Interviewer: The target is a YraN family protein from a Myxococcales bacterium.

Target sequence: MAALLRGRGFVVLGTNVRVGRLELDVIARRHDLLVVVEVRARSSAAFGSPLETIDAAKVARVRRATARWLDGRPDLRGVRVRFDAVGVLARGDELEIDYCEDAF

Starting binder: QPPRSPRTHILRLSRSLLRRLLKVEDEDEVAEFLARNREFMTFRLFDADGNEPPMDEDEEFFMIAFMLLILKRAARRLARAQ

Structure prediction before any mutation:
């Protein structure tokens, strides 16, 4: 996996990354794009899109933690940042994973 | 003006297949896991307008592999009992 992903310019930089009291679920890099992924369990598909389930306080915390983390990474200076969201929903014997690009 | 809805990738797999994924110790092996088990998964892409645009086969494989890696790395947070 990692070799295939790196061949396409992709590196997972960390998971469950602690920044003070805050935590970033997944951080990955594709060329000059840093992708910060928030991962959430969902109770029902009937509650609309991932954007409707992410509150503003959580968004602010994730954005703030990302900025703090980047302050400690001068090797990443100049990257563009995108915030993606993943929802996981149980549907009987199956799981449904929604990956929403540019979720917030 | 209303914001555009973002692009959404939807992956479905069985609970038993997830348990097998979680036992893969080497993350370099997730791509091999995907290759062996692709036929037991469904994957769809929806654009901002709700249409299903065509997908490049290599990009599809890459995106599924990434979603599996995210799921594997985040599993403890997602699966913890309340």
């Amino acid at each position: 996996m990692a070799a295939l992903l790196r061949g396409r310019g992709f590196v997972v930089l960390g998971t469950n990354v602690r920044v003070g009291r805050l935590e970033l679920d997944v951080i990955a890099r594709r060329h000059d794009l840093l992708v910060v992924v928030e991962v959430r369990a969902r109770s029902s598909a009937a509650f609309g899109s991932p954007l409707e389930t992410i509150d503003a306080a959580k968004v602010a915390r994730v954005r703030r933690a990302t900025a703090r983390w980047l302050d400690g990474r001068p090797d990443l200076r100049g990257v563009r940042v995108r915030f993606d969201a993943v929802g996981v929903l149980a549907r009987g014997d199956e799981l449904e994973i929604d990956y929403c690009e540019d979720a917030f | 003006q209303p914001p555009r809805s973002p692009r959404t990738h939807i992956l479905r797999l069985s609970r038993s297949l997830l348990r097998r994924l979680l036992k893969v110790e080497d993350e370099d092996e997730v791509a091999e896991f995907l290759a062996r088990n692709r036929e037991f998964m469904t994957f769809r892409l929806f654009d901002a307008d709700g249409n299903e645009p065509p997908m490049d086969e290599d990009e599809e494989f890459f995106m599924i592999a990434f979603m599996l890696l995210i799921l594997k790395r985040a599993a403890r947070r997602l699966a913890r009992a309340q």

Designer: All structures and binding changes here come from a computational model, not from measurement.

Interviewer: Say whether V30P, A31G and A74V together raise binding over the starting template.

Designer: They don't; predicted binding is flat. Binder positions 30 and 31, in helix 2, loosen their hold on target M1, suggesting it matters little. V74 meets target V39 as alanine does.

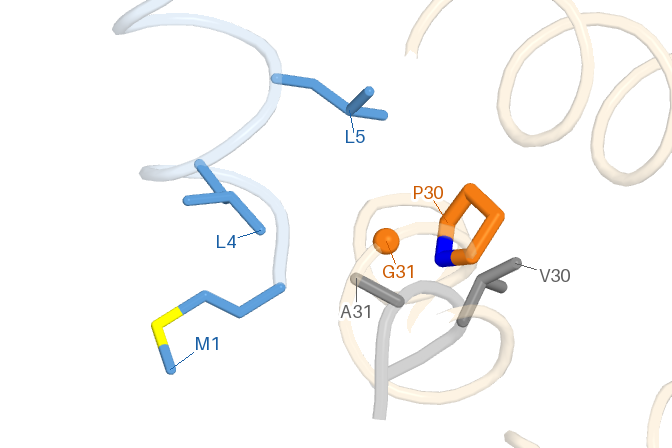
V30P and A31G near target M1, L4 and L5, with old side chains gray, new ones orange and target residues blue. These views use one predicted model apiece and draw its polar contacts as dashes; a bond that most other predictions lack is treated as absent in the text.

Interviewer: Do R12K, D28E and E59D strengthen or weaken the complex?

Designer: Neither, in the model. K12, on the binder's strand, loses the salt bridge to target E96 but stays against it. E28 drops hydrogen bonds to the target's N-terminus, and position 59 switches salt bridges from target R30 to R8.

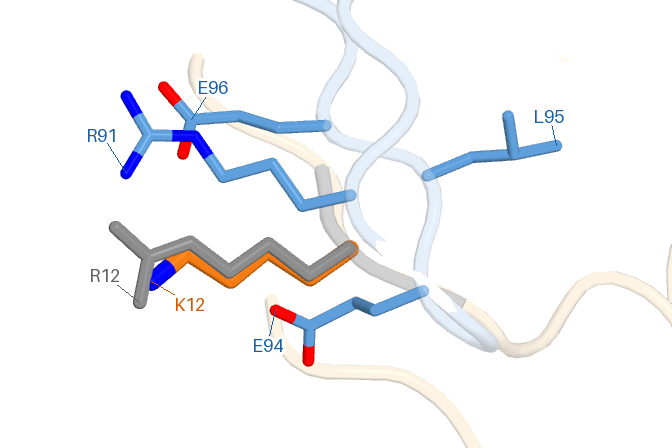
R12K with target R91, E94, L95 and E96.

Interviewer: Would R15H, A31G and E59Q make a stronger or weaker binder?

Designer: A comparable one is predicted. H15, in helix 1, loses a hydrogen bond to target G92 but keeps the backbone bond to D93. G31 only grazes the target, and Q59 gives up the salt bridge to target R30.

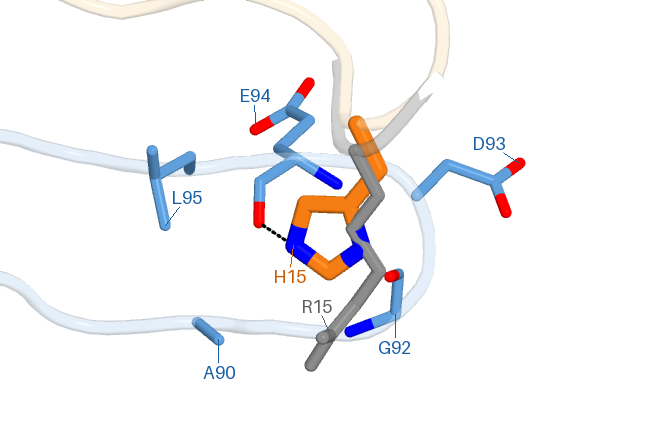
R15H with target G92, D93, E94 and L95.

Interviewer: Can I order F62D, F66H and R76H without losing binding?

Designer: Yes, predicted binding improves, and this mutant becomes the template. In helix 3, D62 rests on target G9, replacing phenylalanine's contacts with L5, R8 and F10. H66 leaves target A28 for F10 and adds a hydrogen bond to Y99, which may suit a polar ring. H76 makes no lasting contact. No substitution can take sole credit.

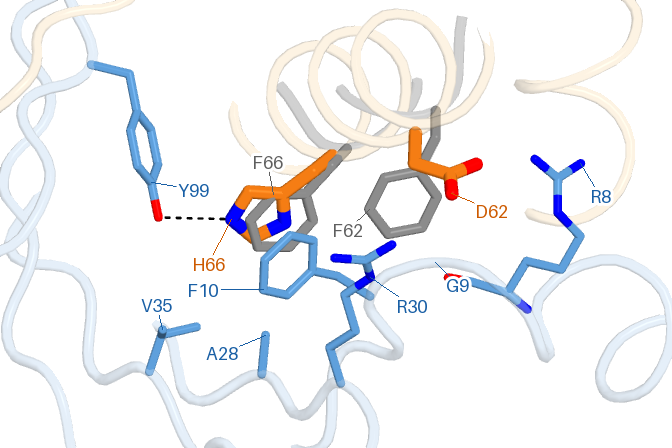
F62D and F66H with target R8, G9, F10, A28 and Y99.

Interviewer: Is the R15E, E27R, R73L mutant a stronger or weaker candidate?

Designer: It looks equivalent in the model. E15 keeps the backbone bond to target D93, which needs no particular side chain. R27 merely brushes the target, and L73 still lies against target T15 without arginine's hydrogen bond.

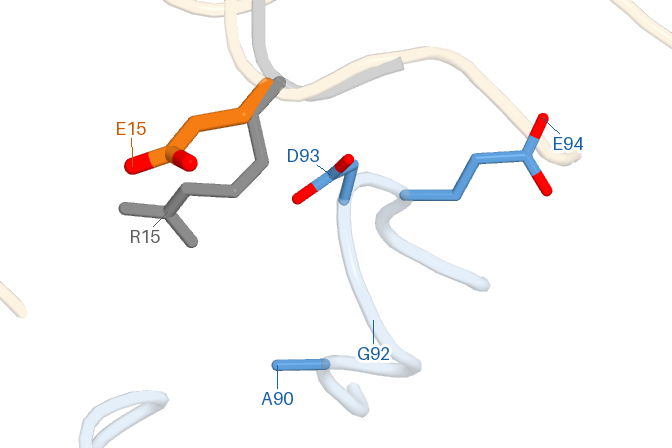
R15E with target G92, D93 and E94.

Interviewer: Does the I10T, R12A, R77E mutant gain or lose affinity?

Designer: It loses predicted affinity. T10 adds a hydrogen bond to target D98, but the salt bridges from binder R12 to target E96 and binder R77 to target D25 vanish. Removing positive charge from this acidic surface may be the cost.

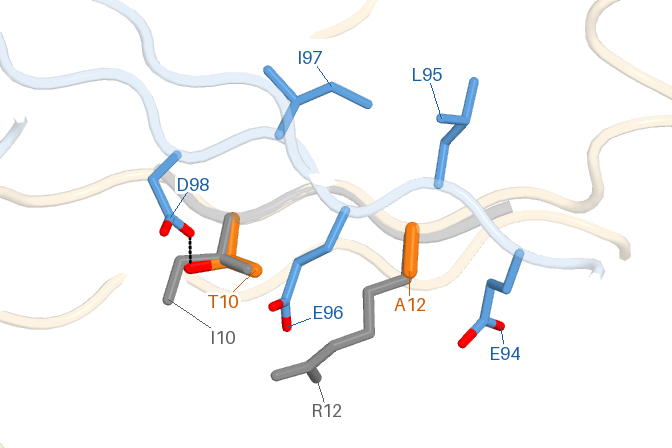
I10T and R12A with target E94, E96 and D98.

Interviewer: Say whether E27Q, D62E and R77W raise binding.

Designer: They don't; computed binding is level. W77 loses the salt bridge to target D25 but spreads across N16, D25 and V39, perhaps compensating. E62 gains a salt bridge to target R30, while Q27 hardly reaches the target.

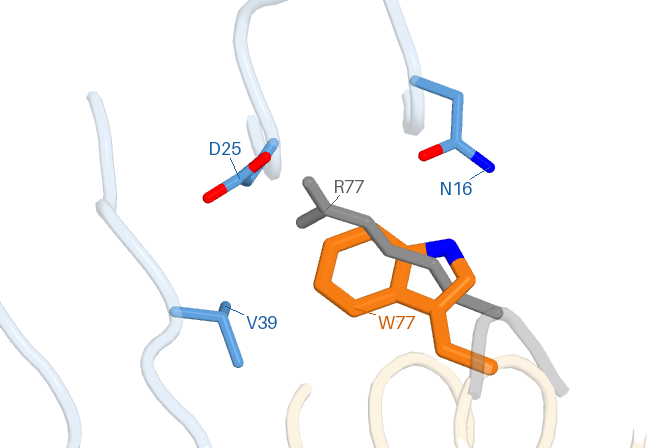
R77W with target N16, D25 and V39.

Interviewer: Do P6S, R15K and R80H strengthen or weaken the complex?

Designer: Neither is predicted. K15 preserves the backbone bond to target D93 and adds contact with G92 and L95. Binder positions 6 and 80 contribute little contact before or after.

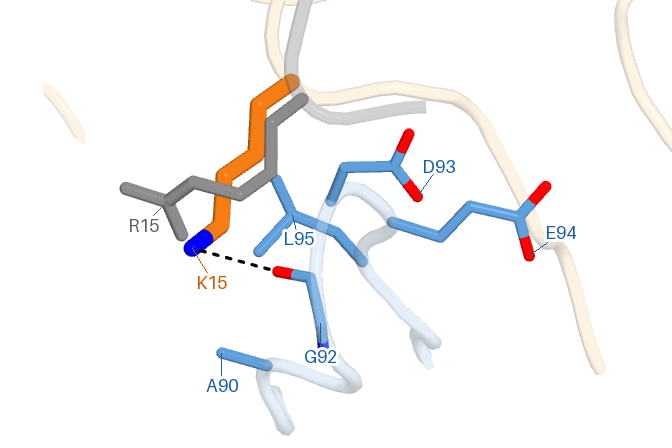
R15K with target G92, D93 and L95.

Interviewer: Would H66Y, I70M and L71V give a stronger or weaker binder?

Designer: A comparable one, by prediction. Y66 retains the hydrogen bond to target Y99, M70 trades target V37 for V86, and the shorter V71 keeps target I97 but loses V88. The face keeps its largely hydrophobic character.

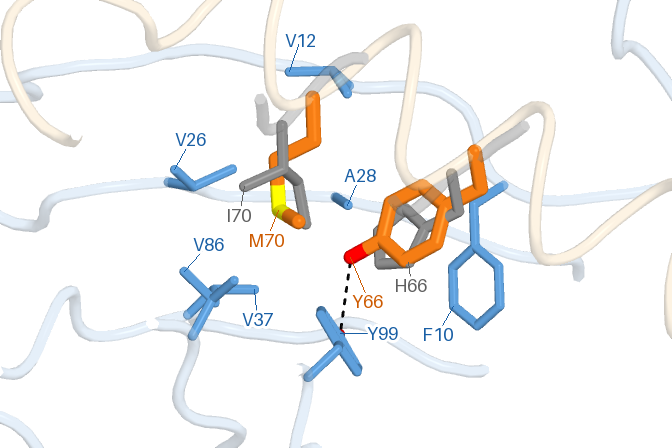
H66Y and I70M with target F10, V37, V86 and Y99.

Interviewer: Can I order R7E, R12K and D28E without losing binding?

Designer: No, predicted binding drops. In the binder's opening loop, R7E replaces a salt bridge to target E101 with like charges side by side. K12 loses its bridge to target E96, and E28 makes no steady contact. Those two are tolerated on the earlier template, so I suspect R7E.

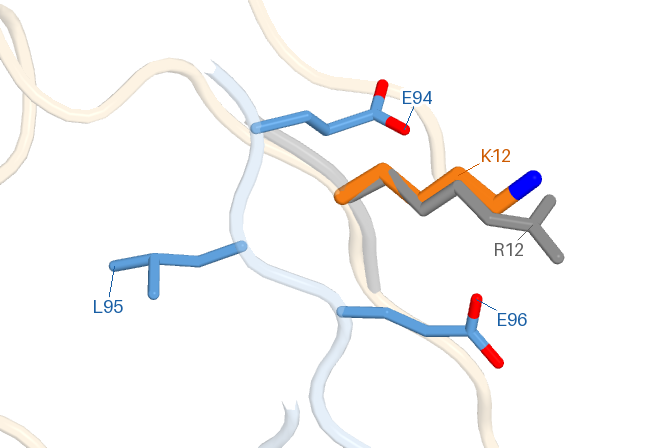
R12K with target E94, L95 and E96.

Interviewer: Is the I10T, A31R, A81L mutant a stronger or weaker candidate?

Designer: Stronger, the model suggests, and it becomes the template. T10 stays against target E96 and hydrogen-bonds to D98, which isoleucine's side chain cannot do. L81 extends helix 3's contact to target A41, while R31 skims target G9. Their shares are unresolved, and I10T also appears in a mutant predicted to be weaker.

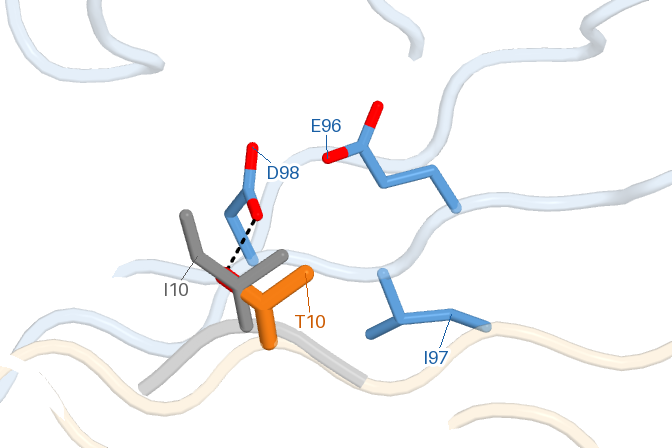
I10T with target E96, I97 and D98.

Interviewer: Does the L11F, R31V, M63A mutant gain or lose affinity?

Designer: It loses a great deal of predicted affinity. F11 keeps the backbone bond to target I97 and adds side-chain contact, but V31 has no steady partner. A63 no longer reaches target Y99, and binder H66 loses its hydrogen bond there. Ring crowding or lost cover over Y99 could be responsible.

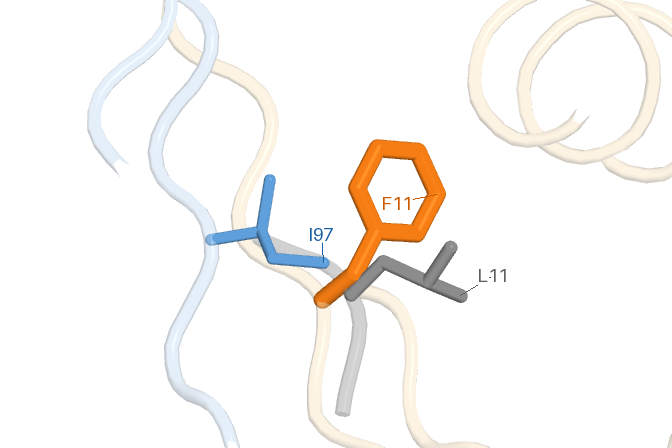
L11F with target I97.

Interviewer: Say whether P6S, S16A and R77K raise binding.

Designer: They don't; modelled binding is unchanged. K77 preserves the charge and the salt bridge to target D25. S6 adds hydrogen bonds to the backbone of target E101 and D102 without evident benefit, and binder position 16 stays off the interface.

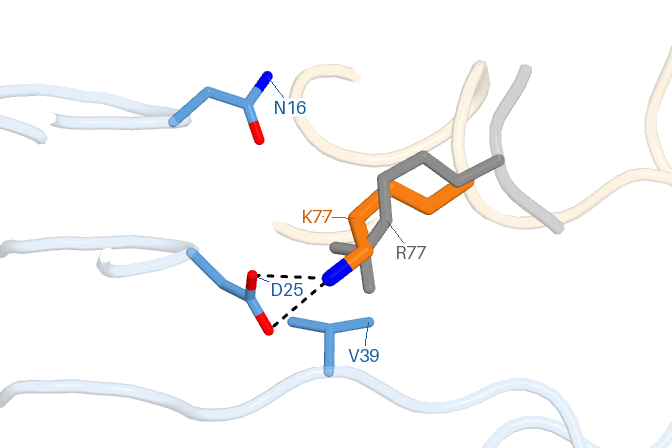
R77K with target N16, D25 and V39.

Interviewer: Do H9N, D62K and M67E strengthen or weaken the complex?

Designer: They weaken the modelled complex. N9 keeps its backbone bond but loses histidine's side-chain contacts with target Y99 and E101. K62 brings positive charge near target R30, and E67 puts an acid on the hydrophobic face, losing target I97. Any of these could hurt.

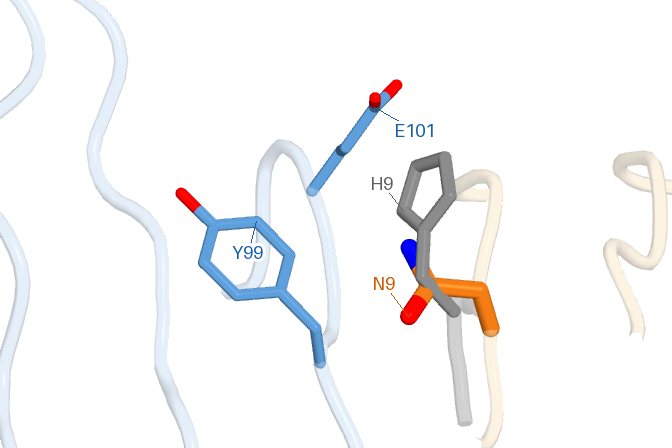
H9N with target Y99 and E101.

Interviewer: Would R7D, R31K and I70V make a stronger or weaker binder?

Designer: A much weaker one is predicted. D7 loses the salt bridge to target E101, echoing R7E. The smaller V70 keeps target V26 and V37 but loses V86 and Y99, possibly leaving a gap. K31 skims target G9 just as arginine does.

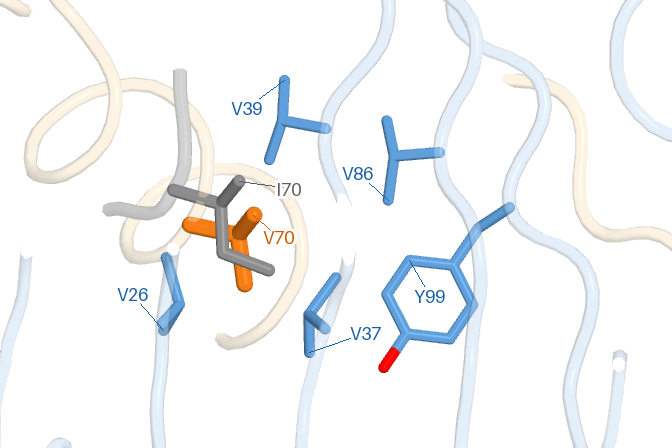
I70V with target V26, V37, V86 and Y99.

Interviewer: Can I order L11Y, R31F and D62E without losing binding?

Designer: No, predicted binding falls sharply. Y11 lies against target I97, while binder M63 and M67 both lose target Y99. F31 has no steady contact, and E62 swaps target G9 for a salt bridge to R30. D62E is tolerated earlier, so I suspect the ring at 11, though both aromatic mutants also replace binder R31.

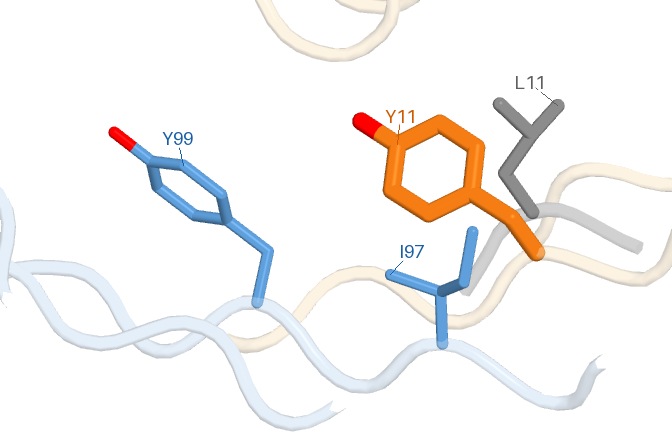
L11Y with target I97 and Y99.

Interviewer: Is the M67F, A74K, R77K mutant a stronger or weaker candidate?

Designer: Weaker, by prediction. F67 keeps target I97 and Y99, and both lysines form salt bridges with target D25. Yet binder I70 and L71 lose target V86 and V88. R77K is tolerated earlier, so bulk at 67 or 74 may disturb the helix's fit.

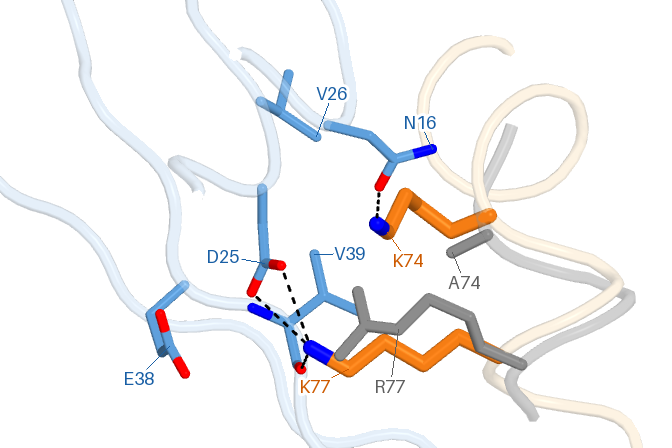
A74K and R77K with target N16, D25, V26 and V39.

Interviewer: Which design comes out best?

Designer: The template carrying I10T, A31R, F62D, F66H, R76H and A81L, with a confidently modelled interface and better predicted binding than the start: QPPRSPRTHTLRLSRSLLRRLLKVEDEDEVREFLARNREFMTFRLFDADGNEPPMDEDEEFDMIAHMLLILKRAAHRLARLQ

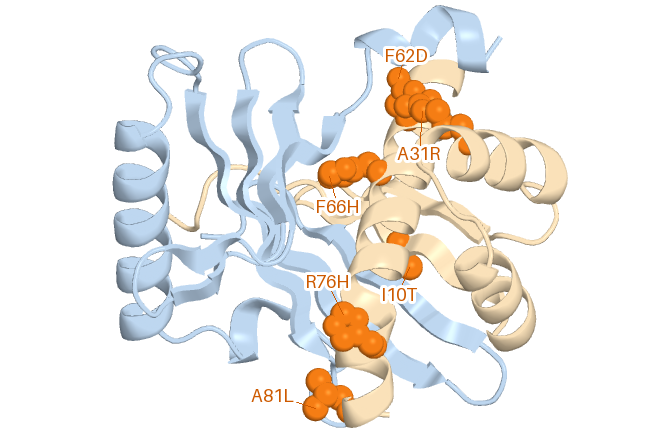
The final complex, with the target pale blue, the binder pale orange and side chains differing from the start as orange spheres.

Interviewer: What does this target want from a binder?

Designer: The predictions favor a strand pairing through binder positions 9, 11 and 13 with target Y99, I97 and L95. Around it, binder R7, H9, T10 and R12 meet target acids E101, D98 and E96. Position 15 accepts varied side chains.

They also favor a hydrophobic helix face, with binder M63, M67, I70 and L71 covering target V26, V37, V86, V88, I97 and Y99. Alongside it, they suggest an acid at binder 62, a hydrogen-bonding ring at 66, leucine at 81, and a positive residue or tryptophan at 77, facing target D25.

Since substitutions come in groups, the cautions are inferences. The predictions argue against acids at binder 7, 67 or 77, aromatics at 11, shrinking 63 or 70, and added bulk at 67 and 74 together.